The target was a bacterial co-chaperone DjlA N-terminal domain-containing protein.

Target sequence: MGLLSMFRSDKPAKKASDDVLLLHTMLLMAGADGYLDQAEVETVEAYFTQLPEFEGKAFQDIYGEAKKLVARFPNLRESVKALSGLSNEKVRKKAFVLAADLAMASGDVDENEDELLTAMQRILEIDDGTAQKVLEVLSMKYAR

Starting binder: SLSDEERLLVELARHGRETYREKFDGEPSRLKAHIRKSFRRRAREEGFADEAIDAVLERFDAAFDEVEAAGIDDADAAAERLYELLRQ

Folding the sequences together gives this model.
Amino acid sequence: MGLLSMFRSDKPAKKASDDVLLLHTMLLMAGADGYLDQAEVETVEAYFTQLPEFEGKAFQDIYGEAKKLVARFPNLRESVKALSGLSNEKVRKKAFVLAADLAMASGDVDENEDELLTAMQRILEIDDGTAQKVLEVLSMKYAR
Amino acid sequence: SLSDEERLLVELARHGRETYREKFDGEPSRLKAHIRKSFRRRAREEGFADEAIDAVLERFDAAFDEVEAAGIDDADAAAERLYELLRQ
Repeated sequence: MGLLSMFRSDKPAKKASDDVLLLHTMLLMAGADGYLDQAEVETVEAYFTQLPEFEGKAFQDIYGEAKKLVARFPNLRESVKALSGLSNEKVRKKAFVLAADLAMASGDVDENEDELLTAMQRILEIDDGTAQKVLEVLSMKYAR
Repeated sequence: SLSDEERLLVELARHGRETYREKFDGEPSRLKAHIRKSFRRRAREEGFADEAIDAVLERFDAAFDEVEAAGIDDADAAAERLYELLRQ
């Protein structure tokens, strides 16, 4: 490799915190169809206010950091790759549970949501057995 | 005294027209999915049965596809056509 590779990027990107990445996960799923309107953002905010991880934190601050994160990518969908930055297995599982919950909350999981969950499962390193258990439990939660 | 399906159809027609107009330049399959999902979420929150919601969404699917097939190049005209098809 040449001398040029030494000068391409000598400033590492700031690593997003688990809080930012968890909110990012929820925004990704809420916007699975490519649209992240006020209604989708309000849905994510409702989840945010119920999670103990965010106690004492302002939604707009974490949302602002998530938007900065997304800006590093060509589009919202490509930003799914950022989720590999979640710090441990427990938080990766939590992210998957939140994503699946959002996908199922409005009824049947559509093609956009299913594709995104599959990508998230891979990136978050969620084994098939765990993913199946999560989906089974959430189907009980949303059964009518 | 309107049936649940009639009430849902009125609401879907209004929601569909507004969203279609706003997002006219978007990719059709994603716009269709978006309108379906946002409507279903609201209807379930209001307590409507899945059967009624699904029946109305089937009519929406047909109407949406007809509007797209018509090739209308004006957002307001296309959105209004969607509304008309749902309200007939």

Nothing was measured at the bench: all structures and effects on binding described here were a model's predictions.

## Step 1

The binder substitutions K23R, E58A and L86V gave a predicted loss relative to the starting design. Arginine kept what lysine had at position 23: packing against target Y35 and a salt bridge to target D37. Binder positions 58 and 86 had no stable target contact before or after. Binder R30 now lay near target R77, a possible source of repulsion, but no single substitution could be blamed.

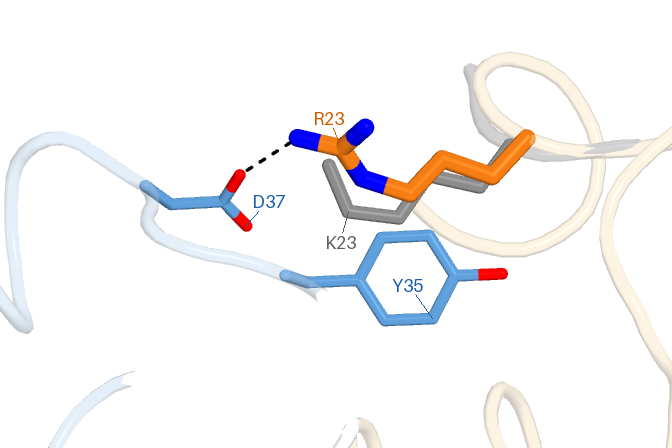
K23R beside target Y35 and D37, with the old side chain gray, the new one orange and target residues blue. In every panel, a dashed line is a polar contact in that particular model; a bond that most other predictions lack is treated as absent in the text.

## Step 2

With R41N and D50E, predicted binding was greatly reduced. Binder R41, in helix 2, had rested against target S106, while D50, in helix 3, had paired with target R144. The model could not place the variant reliably. Since glutamate retains the negative charge, replacing the long, positive arginine seemed the likelier cause.

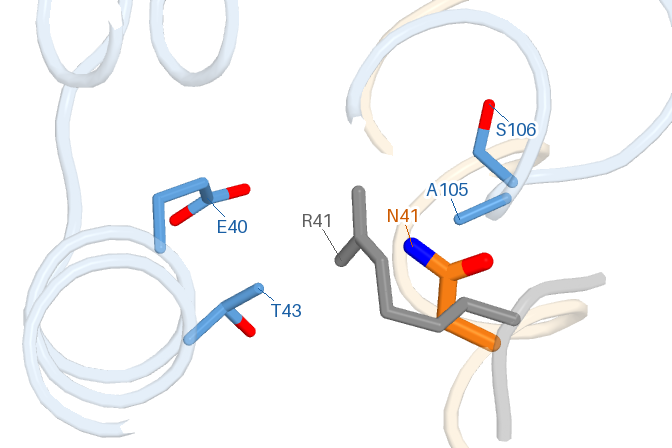
R41N near target E40, T43, A105 and S106.

## Step 3

R41E and D50L, at the same positions, also brought a large predicted loss. The first reversed the charge beside target S106, and the second removed the carboxylate that had paired with target R144. Either could have mattered, and no dependable complex emerged to distinguish them.

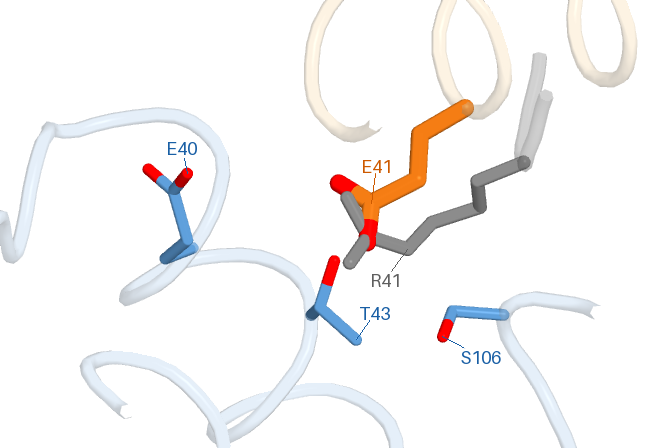
R41E with target E40, T43 and S106.

## Step 4

K37R with R40P was predicted to impair binding severely. Binder K37 had hydrogen-bonded to target S106 and the A103 backbone and formed a salt bridge with E113; binder R40 had also touched S106. The new contacts were uncertain. Proline lacks a backbone amide hydrogen and may have distorted helix 2, while arginine may have fitted the lysine site poorly.

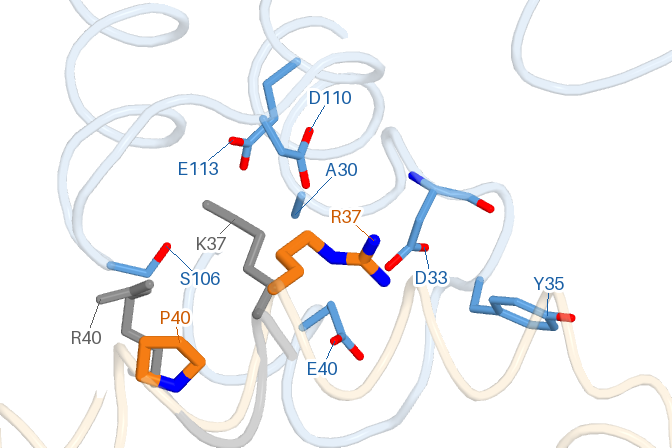
K37R and R40P, with the variant overlaid on the earlier pose, near target S106, D110 and E113.

## Step 5

A variant carrying K23E and F48I was much less likely to bind, by the model, and had no well-defined placement. Glutamate put a negative charge where lysine had paired with target D37, suggesting repulsion. Binder F48, in a loop, had hydrogen-bonded to target R144 through its backbone, so the effect of changing its side chain was harder to read.

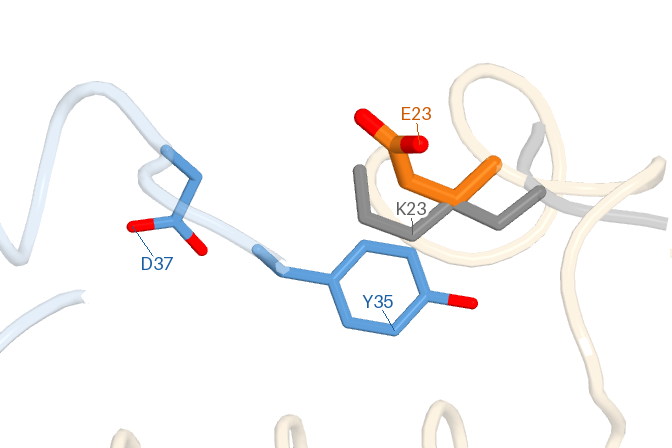
K23E next to target Y35 and D37.

## Step 6

A33V and R41F together produced a large predicted loss. Binder A33 had only grazed target D110 and N112, whereas R41 had packed against target S106. Phenylalanine offers bulk without arginine's charge or hydrogen-bond donors, which may have mattered, but the complex was too uncertain to show this.

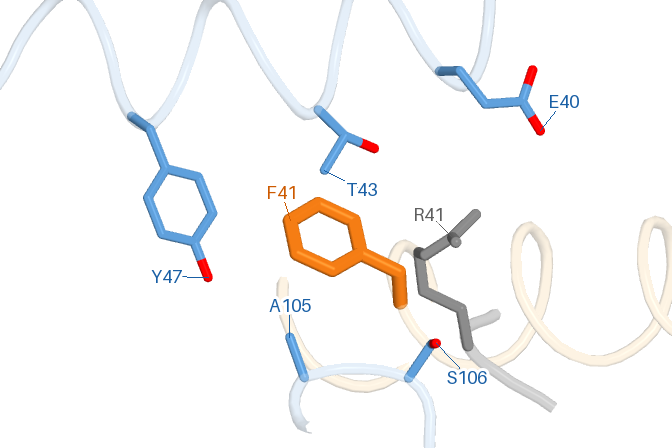
R41F among target E40, T43, Y47, A105 and S106.

## Step 7

Predicted binding fell sharply with K23E and R40Q. The charge reversal again removed a partner for target D37, while glutamine shortened and neutralized the side chain lying against target S106. The model found no convincing arrangement. The shared outcome with step 5 cast suspicion on K23E without isolating it.

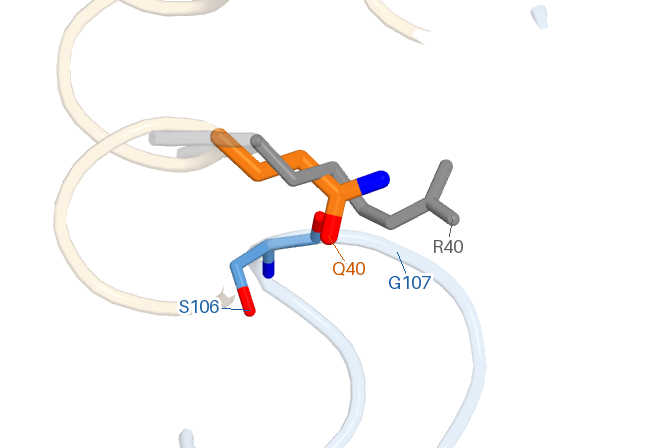
R40Q beside target S106 and G107.

## Step 8

K23M, R30S and H34Q were predicted to impair binding greatly. All three had faced one target loop: K23 contacted Y35 and D37, R30 touched D33, and H34 packed against D33 and Y35 while hydrogen-bonding to both aspartates. Removing positive charges and the histidine ring together plausibly left this acidic loop poorly matched, though the variant's contacts could not be assigned.

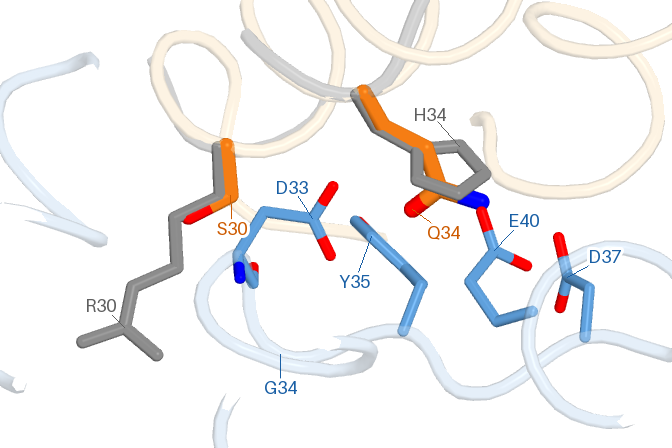
H34Q and R30S, with the variant overlaid on the earlier pose, near target D33, Y35, D37 and E40.

## Step 9

E18G with K23Q gave another large predicted loss, leaving the starting design as the running best. Binder E18 had no lasting target contact, but glycine may have destabilized helix 1. Neutral glutamine could not reproduce the salt bridge from K23 to target D37. Without a reliable complex, both explanations remained tentative.

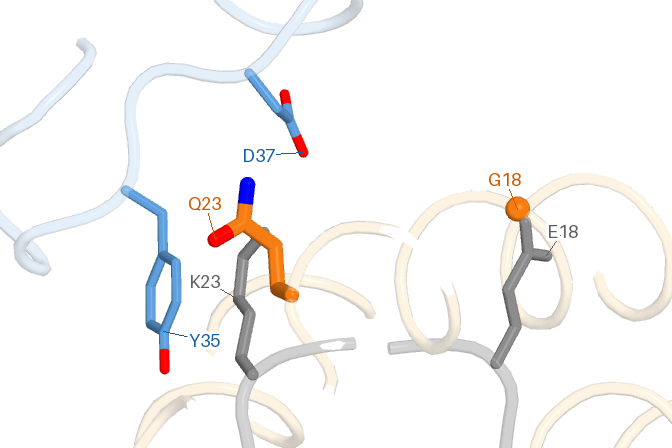
K23Q and E18G with target Y35 and D37.

## Step 10

E11M and H15Q, both in helix 1, gave a predicted gain and were carried forward. Position 11 still made no stable target contact, but Q15 packed against target A39, which histidine had not done.

The binder also shifted on the target. Its T19 gained a hydrogen bond to target D37, and its K37 gained packing and a salt bridge with target D110. The salt bridge from binder K23 to D37 disappeared, as did packing of binder R30 and R44 against target D33 and G107, respectively. The benefit may have come from this broader rearrangement.

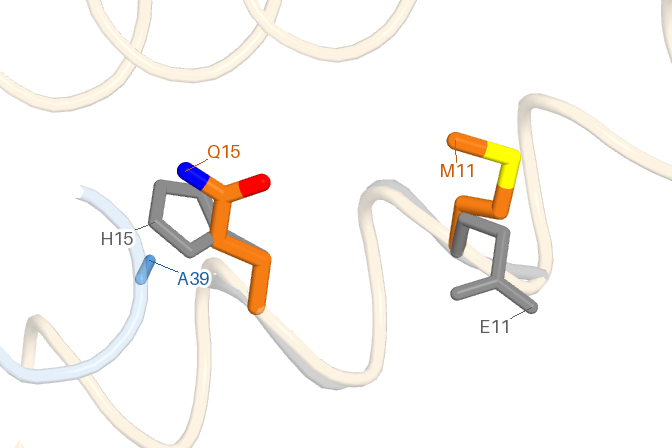
H15Q and E11M, with the old binder overlaid on the new pose and target A39 drawn.

## Step 11

Against the new running best, D50I and D54Q greatly reduced predicted binding. Both helix 3 aspartates had formed salt bridges with target R144. Isoleucine still packed against that arginine, but glutamine made no persistent contact, and binder R44 lost a hydrogen bond to the target M104 backbone. Packing alone apparently could not replace charge pairing here.

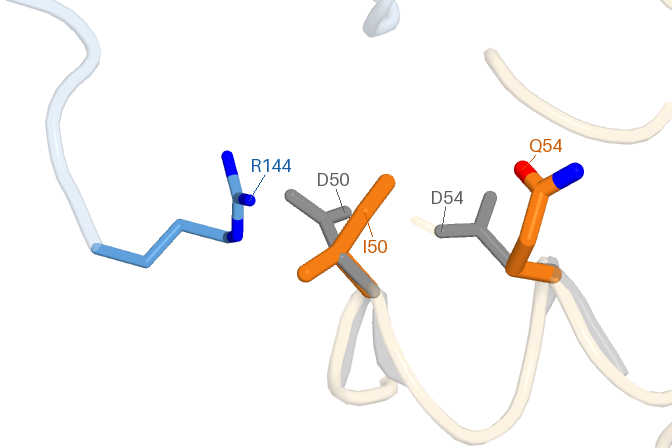
D50I and D54Q near target R144, with the old binder overlaid on the new pose.

## Step 12

K23H and R40H made the design more likely to bind, by the model, and it became the running best. H23 kept the packing against target Y35 and added packing and a hydrogen bond with D37. H40 stayed against target S106 while removing arginine's positive charge near target R144, plausibly easing repulsion.

Binder H34 exchanged its hydrogen bond to target D37 for one to target E40. Binder T19 lost its bond to D37, and R41 its salt bridge to E40. Neither histidine could be credited alone.

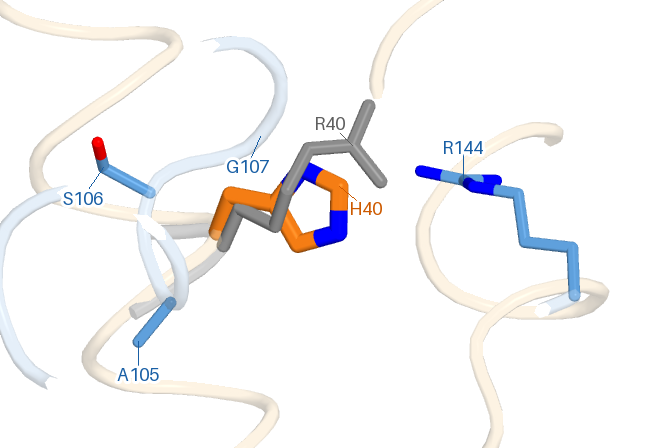
R40H near target A105, S106, G107 and R144.

## Step 13

With A33K and D73A, predicted binding was essentially unchanged, and neither was kept. K33 reached target D110 and formed a salt bridge unavailable to alanine; binder loop position 73 had no stable target contact either way. The new ion pair may have barely repaid the cost of shedding water, or D73A may have offset it.

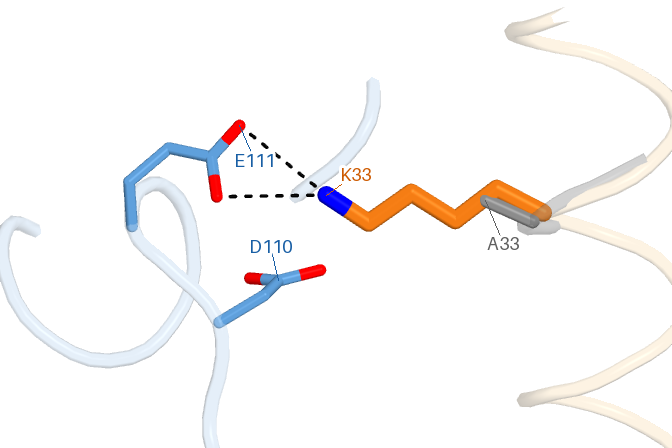
A33K beside target D110 and E111.

## Step 14

A large predicted loss followed R30A and E45D, both in helix 2. R30 had hydrogen-bonded to the target D33 backbone, whereas alanine only brushed target Y35. E45 had packed against target A46 and Y47, which aspartate, one methylene shorter, hardly reached. Side-chain length therefore seemed important. Binder E22 also came near target D37, possibly adding repulsion.

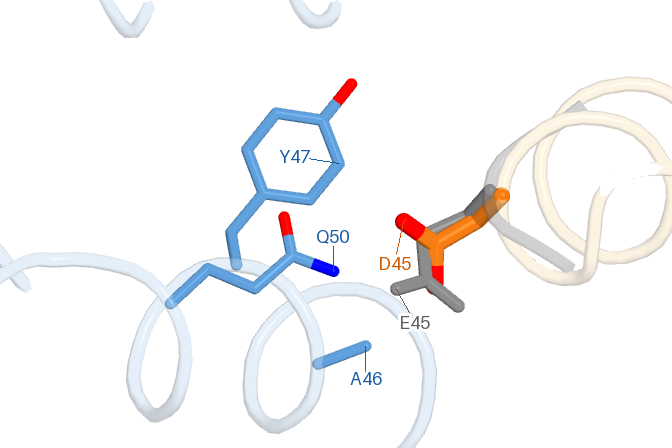
E45D facing target A46, Y47 and Q50.

## Step 15

H23K and H40F were predicted to impair binding substantially. The restored lysine touched target Y35 but lost histidine's packing and hydrogen bond with D37, and the neighboring polar contacts reverted to their pattern before step 12. Phenylalanine packed against target S106 and G107. The result was consistent with a preference for H23, although a cost from F40 could not be excluded.

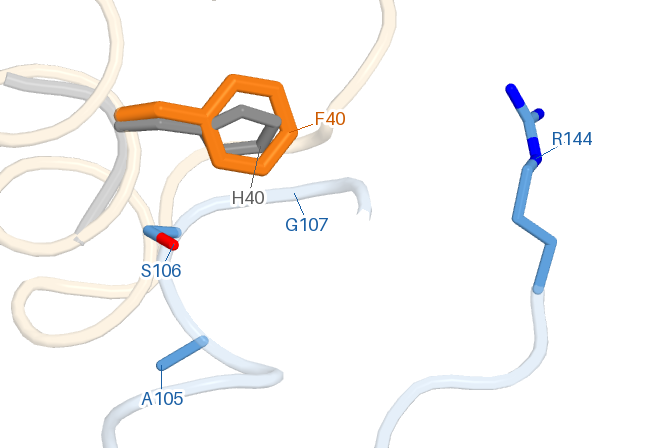
H40F with target A105, S106, G107 and R144.

## Step 16

Predicted binding improved with R14E, T19A and A79G, and all three entered the running best. Binder positions 14 and 79 had no stable target contact before or after, and position 19 still only grazed target D37. Binder H34 regained its hydrogen bond to D37, suggesting an indirect adjustment, but the substituted residues' own contacts did not explain the gain.

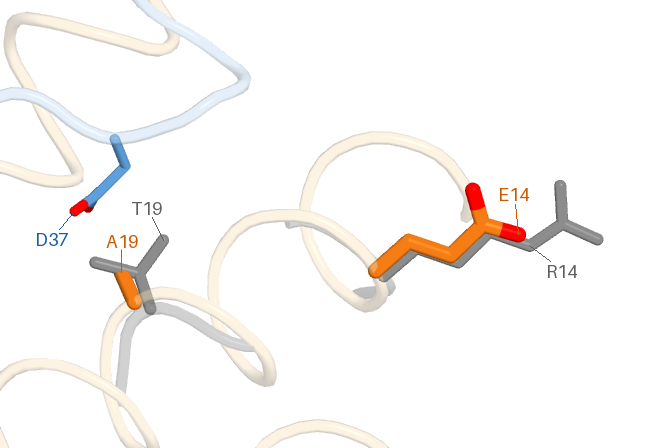
T19A and R14E, shown with target D37.

## Step 17

Q15F and S38K made the design far less likely to bind, by the model. Q15 had rested against target A39, and S38 had packed against and hydrogen-bonded to target E40. Although lysine complements glutamate in charge, it may have been too long for the serine site, and phenylalanine may have crowded A39. No trustworthy complex was available to check either idea.

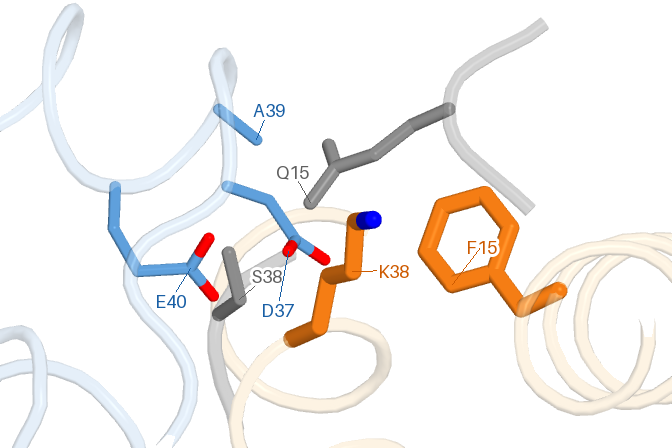
S38K and Q15F near target D37, A39 and E40.

## Step 18

E27G, S38T and R41P brought a large predicted loss and left the binder's placement unresolved. R41 had packed against target T43, L102, A105 and S106, hydrogen-bonded to the L102 backbone and paired with E113. Proline could not supply those polar interactions and probably disturbed helix 2. Threonine added a methyl group beside target E40, while binder loop residue E27 had no regular contact to lose.

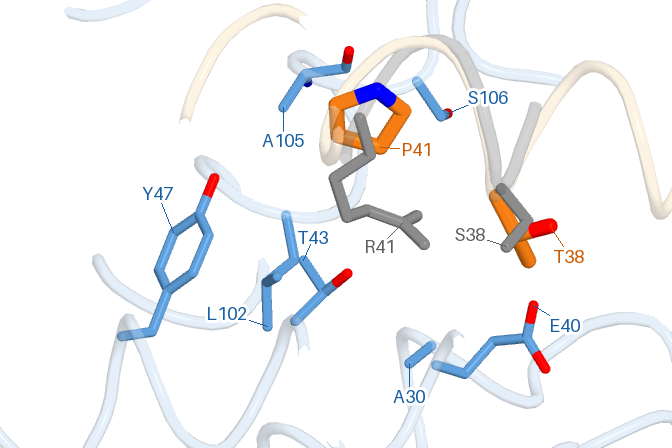
R41P and S38T, with the variant overlaid on the earlier pose, near target E40, T43, L102 and S106.

## Step 19

H23F and R41K sharply reduced predicted binding and were not kept. F23 preserved packing against target Y35 and D37 but lost the hydrogen bond. K41 retained the bond to the target L102 backbone and the E113 salt bridge, yet no longer packed against T43 or L102. Binder S38 and R44 also lost hydrogen bonds to target E40 and M104, respectively. Keeping a ring at one site and a charge at the other was apparently insufficient.

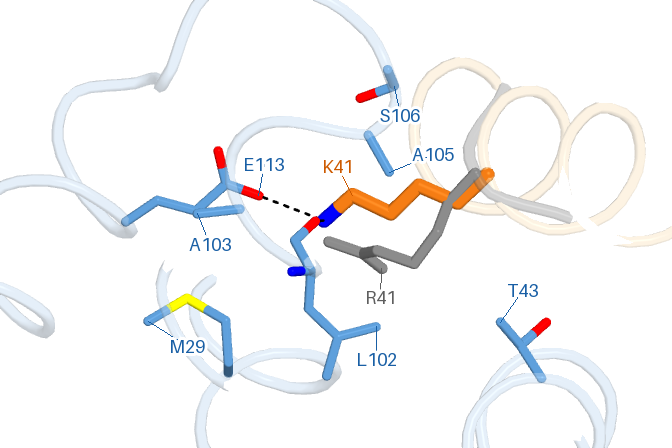
R41K among target T43, L102, A105, S106 and E113.

## The final design

The best design overall came from step 16 and carried E11M, R14E, H15Q, T19A, K23H, R40H and A79G. It had a confidently modelled interface and a large predicted gain over the start.

Final binder: SLSDEERLLVMLAEQGREAYREHFDGEPSRLKAHIRKSFHRRAREEGFADEAIDAVLERFDAAFDEVEAAGIDDADAAGERLYELLRQ

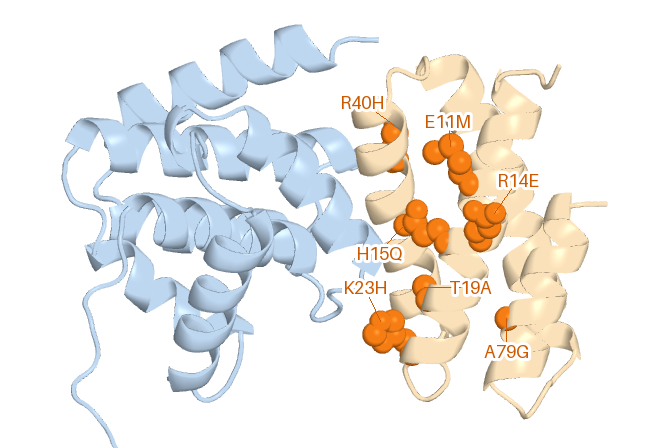
The final complex, with the target pale blue, the binder pale orange and side chains that differ from the start as orange spheres.

The predictions favored a binder whose helix 2 met the target's acidic side chains and backbone with hydrogen-bond donors. Binder R30, H34 and S38 served the target stretch from D33 to E40, while the long, positive K37, R41 and R44 engaged the region from L102 to E113. Binder E45 had the length to reach target A46 and Y47.

Around that core, the favored designs had binder Q15 against target A39, a hydrogen-bonding histidine ring at 23, histidine at 40, and aspartates at 50 and 54 for target R144. The predictions disfavored variants with proline in helix 2, an acid at 23, shortened side chains at 30 and 45, larger ones at 38, neutral ones at 50 and 54, or any tested replacement of R41. Because substitutions always came in groups, each single-position preference remained an inference.